Editing a minibinder against a DUF4844 protein

The target was a DUF4844 domain-containing protein from Flavobacteriaceae, or possibly one domain of it: MKKCDLFFTEKINQIALDFKEVALSNNPTDKKYQEKIAVGLARFSEIYLETDSEDLDRICSYIEEIMDIVALESSDGQLSSFRYGFEPK

Its site was mostly helical, with hydrophobic residues such as Ile12, Phe19, Ile66 and Ile69 alongside charged Lys20, Glu65 and Asp68.

The binder started as this 94-residue design: SSSDEALEAYKEALSELLDLAIARFQATSKEDQKAATLEVLSAVQRLIQRLKRIRDDDDDDDSEVIDAILSRMEKLSERIKKKIAELRERIARQ

The predicted pose of the binder on its target:
Amino acid sequence: MKKCDLFFTEKINQIALDFKEVALSNNPTDKKYQEKIAVGLARFSEIYLETDSEDLDRICSYIEEIMDIVALESSDGQLSSFRYGFEPK
Amino acid sequence: SSSDEALEAYKEALSELLDLAIARFQATSKEDQKAATLEVLSAVQRLIQRLKRIRDDDDDDDSEVIDAILSRMEKLSERIKKKIAELRERIARQ
């Protein structure tokens, strides 16, 4: 496992922990989950240039899996923006 | 109430499922990925059975919450079964 993979694993795990916090709260809403996605993705922005396309796909696929678990249908466009670096045309 | 009990069971299951997703992300072989995905399926199926028991034990008017959670979990179960089938196919081609 590369050094980058350990760092990505730690940051990805934090997103799942944030999803647990929302799920256990009194009023879990799509907006609360989407806010956790935003915070989580921001943790990768500082190293974005060091992240190849396979790692970006892996990060997005993981987030899609935990969205599926909590029945969150949309990231509010955040995964597309992260994967491509800006809103697709 | 039965809907309160169902919501508590759902929250517990989501917590477990998210822990299992973390473990699945770390799996390095296709066999380990399949085993981790089977654990996720098992946890979903346990919640489904628990919710059905909660609904069956109550002569209640508020099964709508339980049915909504069941619908979510049944859909998730089917997606997980498809992932398991895909992993079995890939292992068989090795």

Every structure here, and every gain, loss or tie, was computed rather than measured. Each step modified the template, the best design so far. Edited residues were always the binder's, and the residues they touched were the target's.

The first step put serine in place of Asp19, glutamine in place of Arg24, aspartate in place of Phe25 and alanine in place of Arg72. Asp19 and Arg24 had formed salt bridges with Lys20 and Glu65, Phe25 had touched Ile12, Arg58 and Tyr62, and Arg72 had met Ala71. Predicted affinity fell sharply. Asp25 paired with Arg58, probably too little to repay the lost bridges and ring.

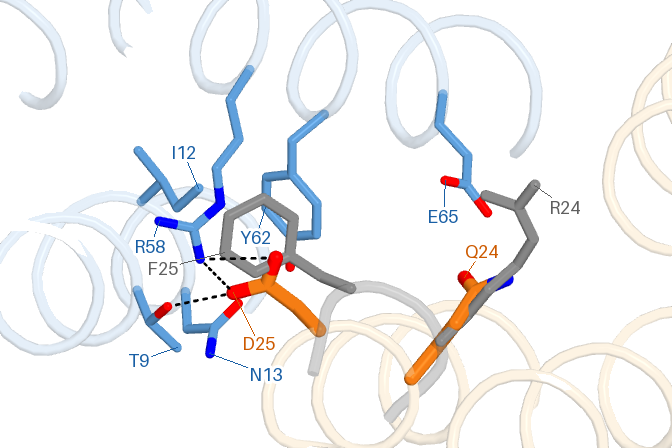
Aspartate for Phe25 and glutamine for Arg24 (old gray, new orange), near target Arg58, Tyr62 and Glu65 (blue). Each close-up shows one of several predicted models, with close polar atoms joined by dashes; the text counts only contacts that most of the models share.

Next came glutamine in place of Ser15, which grazed Lys20, tryptophan for Phe25, leucine for Arg72, and histidine for Arg79, the partner of Asp68. Predicted binding was greatly reduced. No reliable complex emerged to explain why.

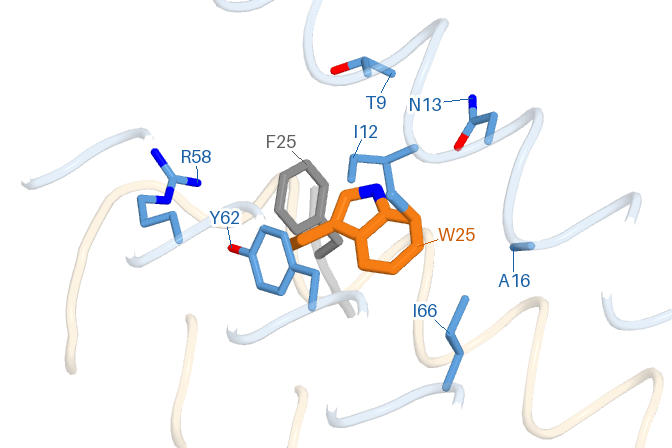
Tryptophan for Phe25, near target Ile12 and Tyr62.

Step three put alanine in place of Lys11, valine for Ile22, threonine for Leu76 and methionine for Lys83. These had touched, respectively, Leu24 and Ser25; Asn13 and Ala16; Asp68 and Ile69; and, faintly, Glu65. Predicted affinity fell steeply. The binder shifted and the three smaller side chains made only glancing contact, suggesting lost packing.

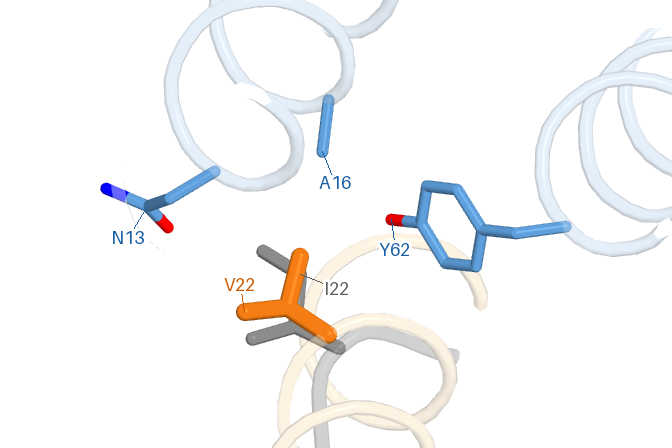
Valine for Ile22, near target Asn13 and Ala16.

Phenylalanine in place of Leu76 came with glutamine in place of Arg79, both neighbours of Asp68. Predicted binding was reduced. The ring kept leucine's partners, so the lost salt bridge seemed the likelier cause.

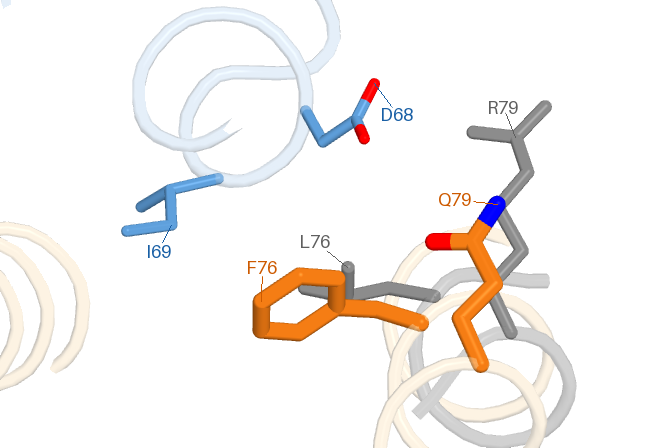
Phenylalanine for Leu76 and glutamine for Arg79, near target Asp68 and Ile69.

Step five put tyrosine in place of Ser15, beside Lys20, and glutamine in place of Ile22, against Asn13 and Ala16. Predicted affinity fell a long way. Tyr15 reached Leu24 and Gln22 hydrogen-bonded to Asn13, but binder residues 11, 14 and 18 lost contacts, perhaps because their helix sat less snugly.

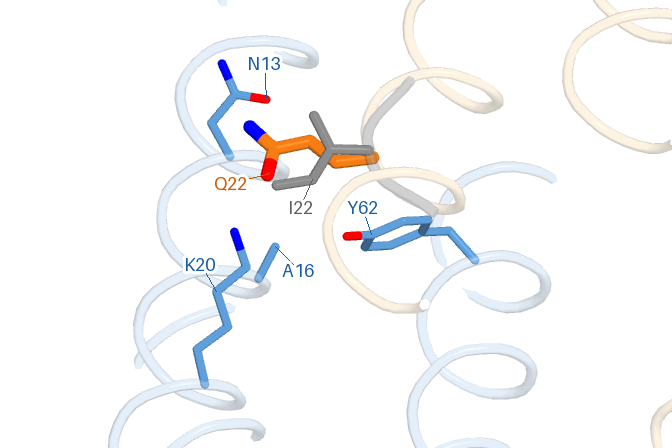
Glutamine for Ile22, near target Asn13 and Ala16.

Then came phenylalanine in place of Lys11, which hydrogen-bonded to the Ser25 backbone, and tryptophan in place of Phe25, beside Tyr62. Predicted binding was severely reduced. The binder again lacked a dependable placement, hinting that tryptophan was too bulky here, though it was never tried alone.

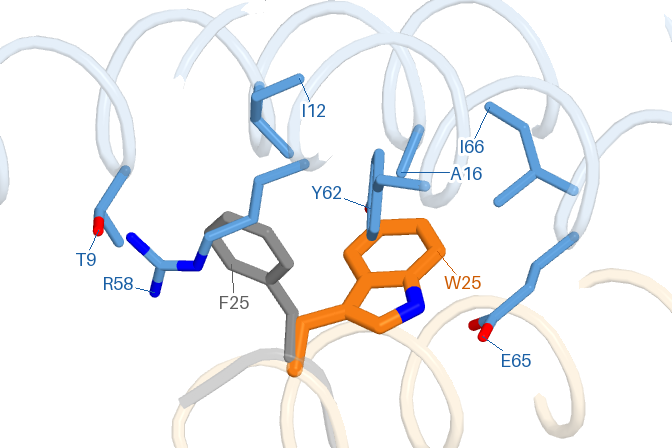
Tryptophan for Phe25, overlaid on the earlier pose, near target Ile12 and Tyr62.

Step seven put glutamate in place of Ser15 and tyrosine in place of Leu18, which nestled among Phe19, Lys20, Ile66 and Ile69. Predicted affinity fell heavily. Glu15 leaned on Lys20, and Tyr18 added partners and a hydrogen bond to the Ile66 backbone. Although binder Gln26 left Thr9, the contacts offered little explanation.

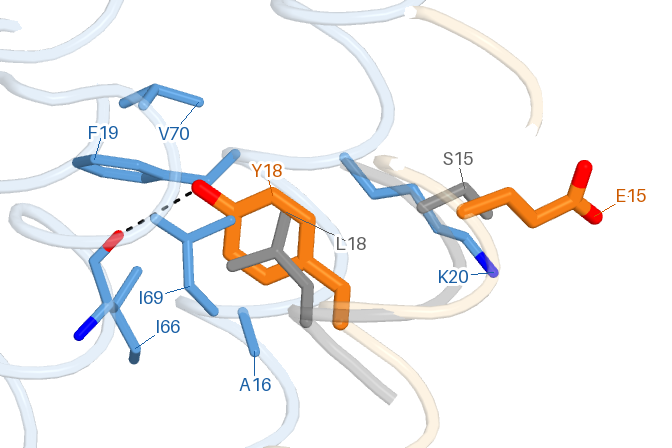
Tyrosine for Leu18 and glutamate for Ser15, near target Lys20 and Ile66.

Step eight put alanine in place of Ser15 and leucine in place of Ala21, which only brushed Tyr62, Ile66 and Ile69. Predicted binding was improved, and both edits entered the template. Ala15 rested against Lys20 and Leu24, and Leu21 against Glu65, Ile66 and Ile69. Together they probably filled spare room with nonpolar surface.

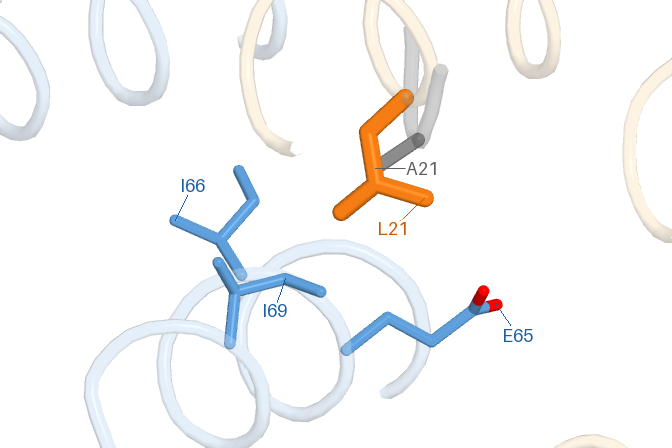
Leucine for Ala21, near target Glu65, Ile66 and Ile69.

Isoleucine in place of the new Ala15 came with glutamine for Arg24, histidine for Arg79 and leucine for Lys83, three residues bridging to Glu65 or Asp68. A large fall in predicted affinity followed. Ile15 kept alanine's partners while the bridges vanished, pointing to lost charge pairing.

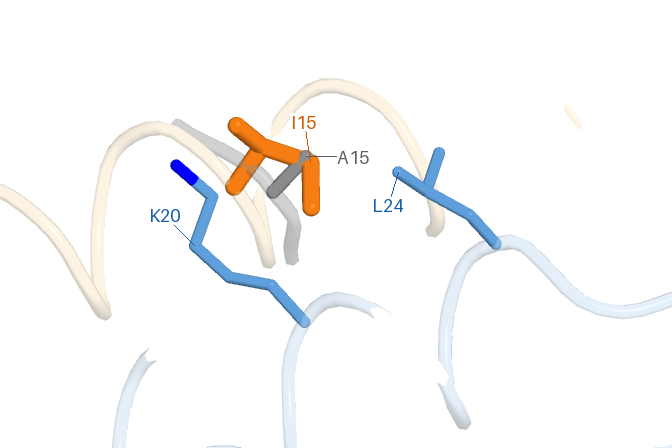
Isoleucine for Ala15, near target Lys20 and Leu24.

Step ten put serine back in place of Ala15, against Lys20 and Leu24, and glutamate in place of Gln26, which skimmed Thr9 and Asn13. Predicted binding was much reduced. Without a trustworthy model of the complex, the cause stayed open.

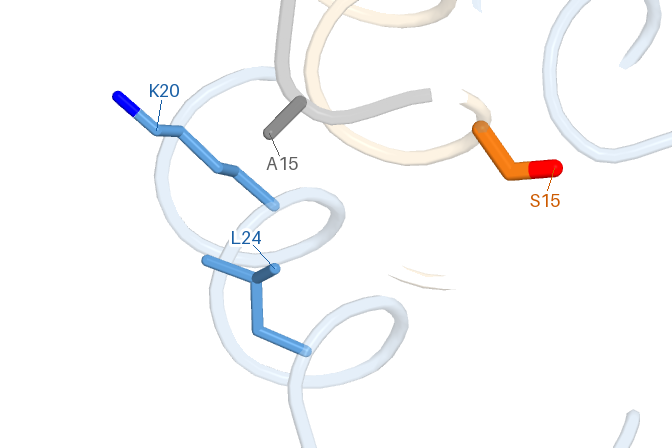
Serine for Ala15, overlaid on the earlier pose, near target Lys20 and Leu24.

Next were threonine in place of Ile22, then touching Asn13, Ala16 and Leu17, and lysine in place of Arg24, paired with Glu65. Predicted affinity fell. Lysine kept the bridge, while threonine traded packing for a hydrogen bond to Tyr62, apparently a poor exchange.

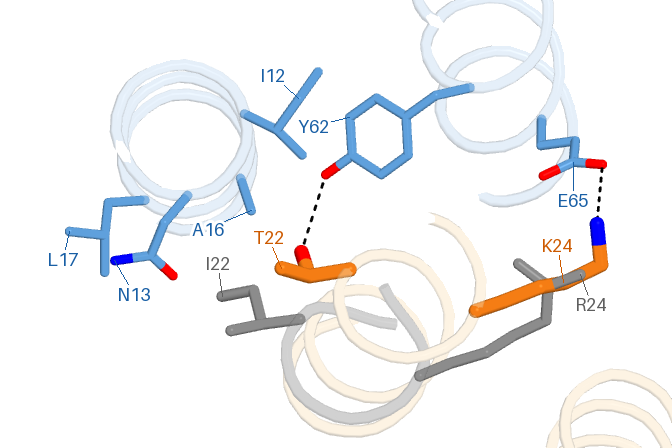
Threonine for Ile22 and lysine for Arg24, near target Tyr62 and Glu65.

Step twelve put glutamate in place of Leu14, which lay against Ala23, Ile69 and Val70, with tyrosine for Lys11, phenylalanine for Arg24 and methionine for Arg72. Predicted binding was strongly reduced. Tyr11 found Pro28, but Glu14 retained only Val70, and the bond to Ser25 and Arg24's bridge disappeared. Any of these losses could have contributed.

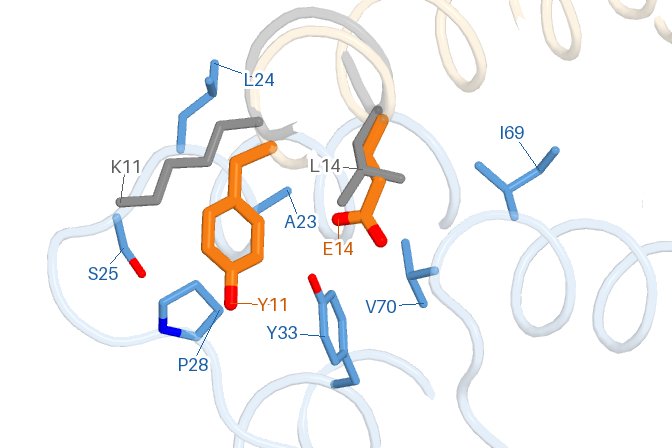
Tyrosine for Lys11 and glutamate for Leu14, near target Ser25, Pro28 and Val70.

Tyrosine then went in place of both Phe25, which touched Ile12, Tyr62, Glu65 and Ile66, and Leu76, against Asp68 and Ile69. Predicted binding was essentially unchanged, so the template stayed. Tyr25 hydrogen-bonded to Arg58 and Tyr76 to Glu65, perhaps just repaying the cost of taking their hydroxyls out of water.

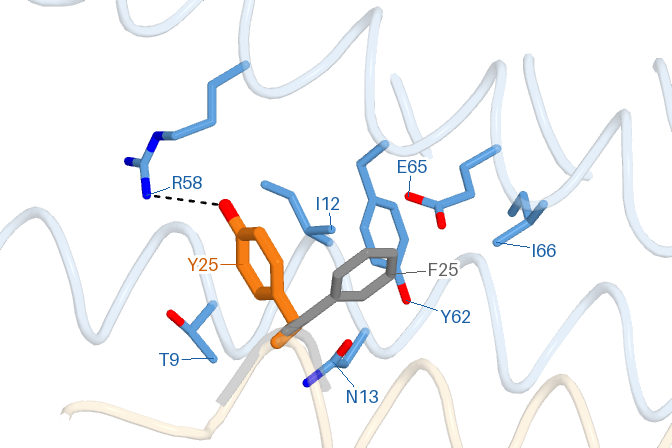
Tyrosine for Phe25, near target Ile12, Arg58 and Tyr62.

Step fourteen put tryptophan in place of Leu18, among Phe19, Lys20 and Ile69, and phenylalanine in place of Arg72, on Ala71. Predicted affinity fell sharply. No convincing arrangement emerged, though crowding at position 18 would fit both this and the earlier tyrosine.

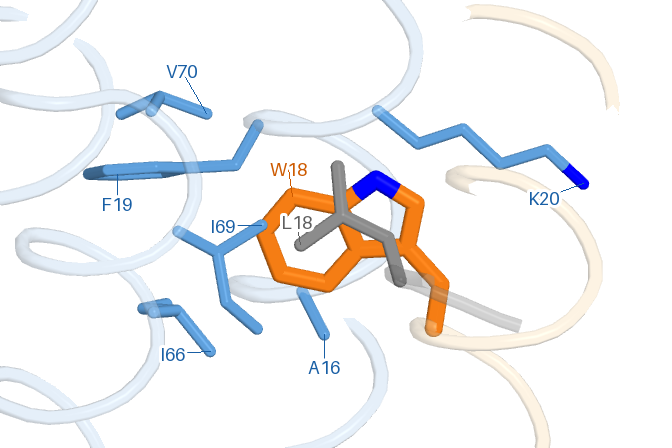
Tryptophan for Leu18, near target Phe19, Lys20 and Ile69.

Glutamate next went in place of both Leu14, beside Ala23, Ile69 and Val70, and Arg79, paired with Asp68. Predicted binding was greatly reduced. Glu14 brought charge against hydrophobic Ile69 and Val70, and Glu79 sat near the similarly negative Asp68, both probably costly.

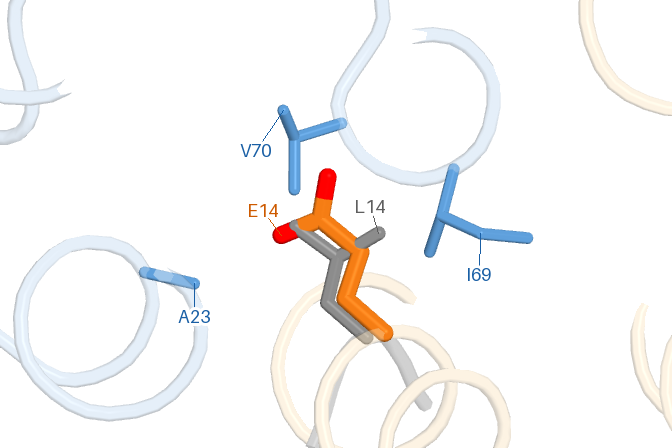
Glutamate for Leu14, near target Ala23, Ile69 and Val70.

Step sixteen put arginine in place of Leu21, which contacted Glu65, Ile66 and Ile69, with tyrosine for both Gln26 and Leu76 and methionine for Arg72. Predicted affinity fell. Arg21 bridged to Glu65 and Tyr26 reached Thr9, but binder positions 21 and 25 both left Ile66, possibly outweighing those gains.

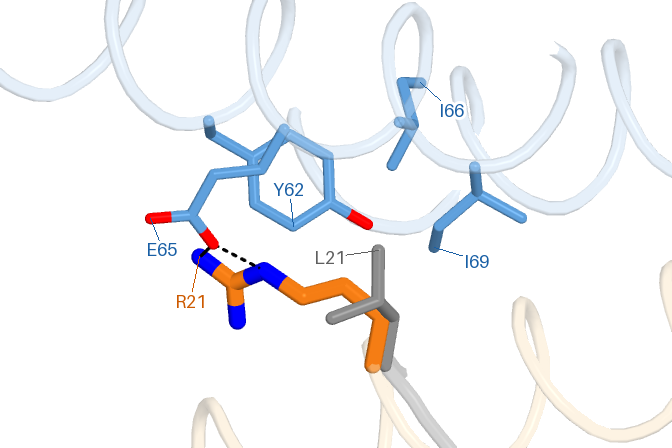
Arginine for Leu21, near target Glu65, Ile66 and Ile69.

Arginine in place of Lys11, bonded to Ser25, accompanied leucine in place of Lys83, paired with Glu65. Predicted binding was reduced. Arg11 merely grazed the target and Leu83 held no lasting contact, suggesting that one or both polar links mattered.

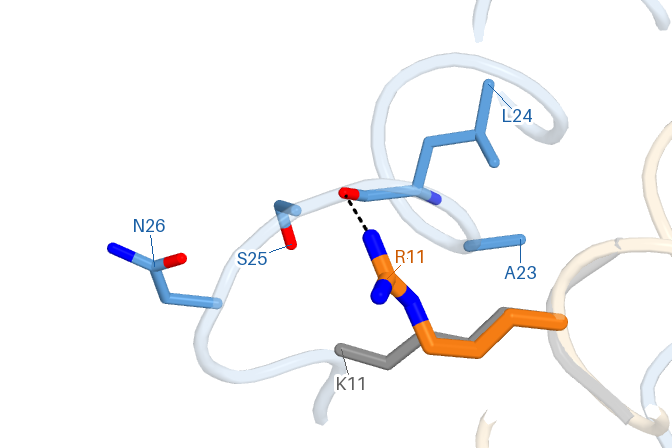
Arginine for Lys11, near target Leu24 and Ser25.

Step eighteen put arginine in place of Tyr10, asparagine for Leu14, proline for Lys30 and histidine for Arg72. Tyr10 had brushed Val70 and Ala71, Leu14 had touched Ala23, Ile69 and Val70, Lys30 had no regular partner, and Arg72 had rested on Ala71. Predicted affinity rose, and all four edits were kept. His72 retained Ala71 and hydrogen-bonded to the side chain and backbone of Asp68. Asn14 touched only Val70, while Arg10 and Pro30 had no stable contacts. Histidine's bonds offered a plausible reason, but no variant isolated them.

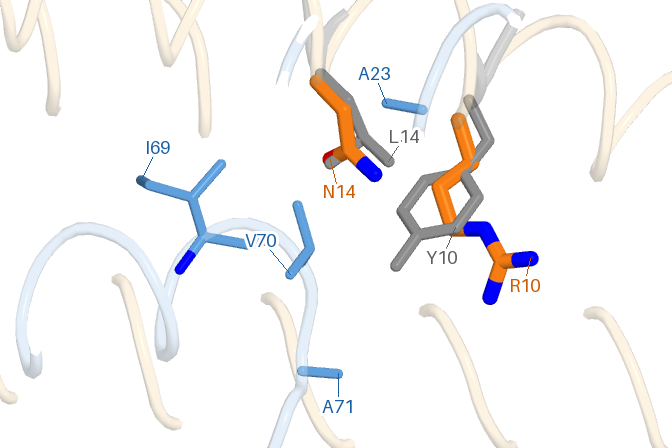
Asparagine for Leu14 and arginine for Tyr10, near target Val70 and Ala71.

That design was the best overall, with predicted binding greatly improved over the start: SSSDEALEARKEANAELLDLLIARFQATSPEDQKAATLEVLSAVQRLIQRLKRIRDDDDDDDSEVIDAILSHMEKLSERIKKKIAELRERIARQ

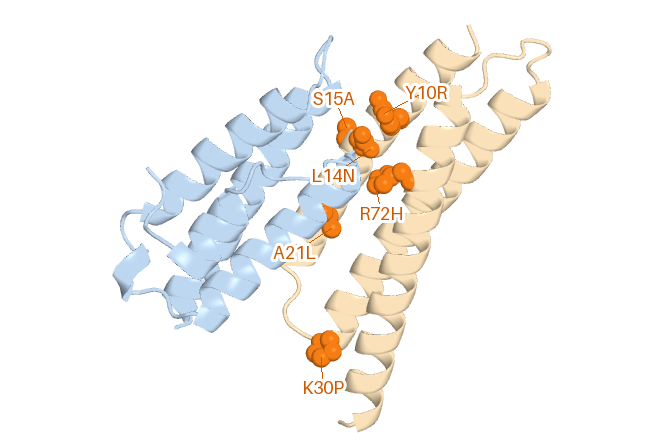
The final complex, target pale blue and binder pale orange, with side chains changed from the start as orange spheres.

What did this target want? The predictions favored a nonpolar face on the binder's first helix: small Ala15, aliphatic Leu17, Leu18, Leu21 and Ile22, and phenylalanine or tyrosine at 25, supported from the third helix by leucine or tyrosine at 76. Around it they favored polar partners: Lys11 for the target's Ser25 backbone, Asp19 for Lys20, Arg24 and Lys83 near Glu65, and His72 and Arg79 for Asp68.

Edits always came in groups, so the warnings were inferences. The predictions disfavored large rings at binder position 18, tryptophan at 25, smaller or polar residues at 22, and glutamate at 14, where neutral asparagine was tolerated. They also repeatedly went against removing the positive charges at 24, 79 and 83, which faced the target's acidic Glu65 and Asp68.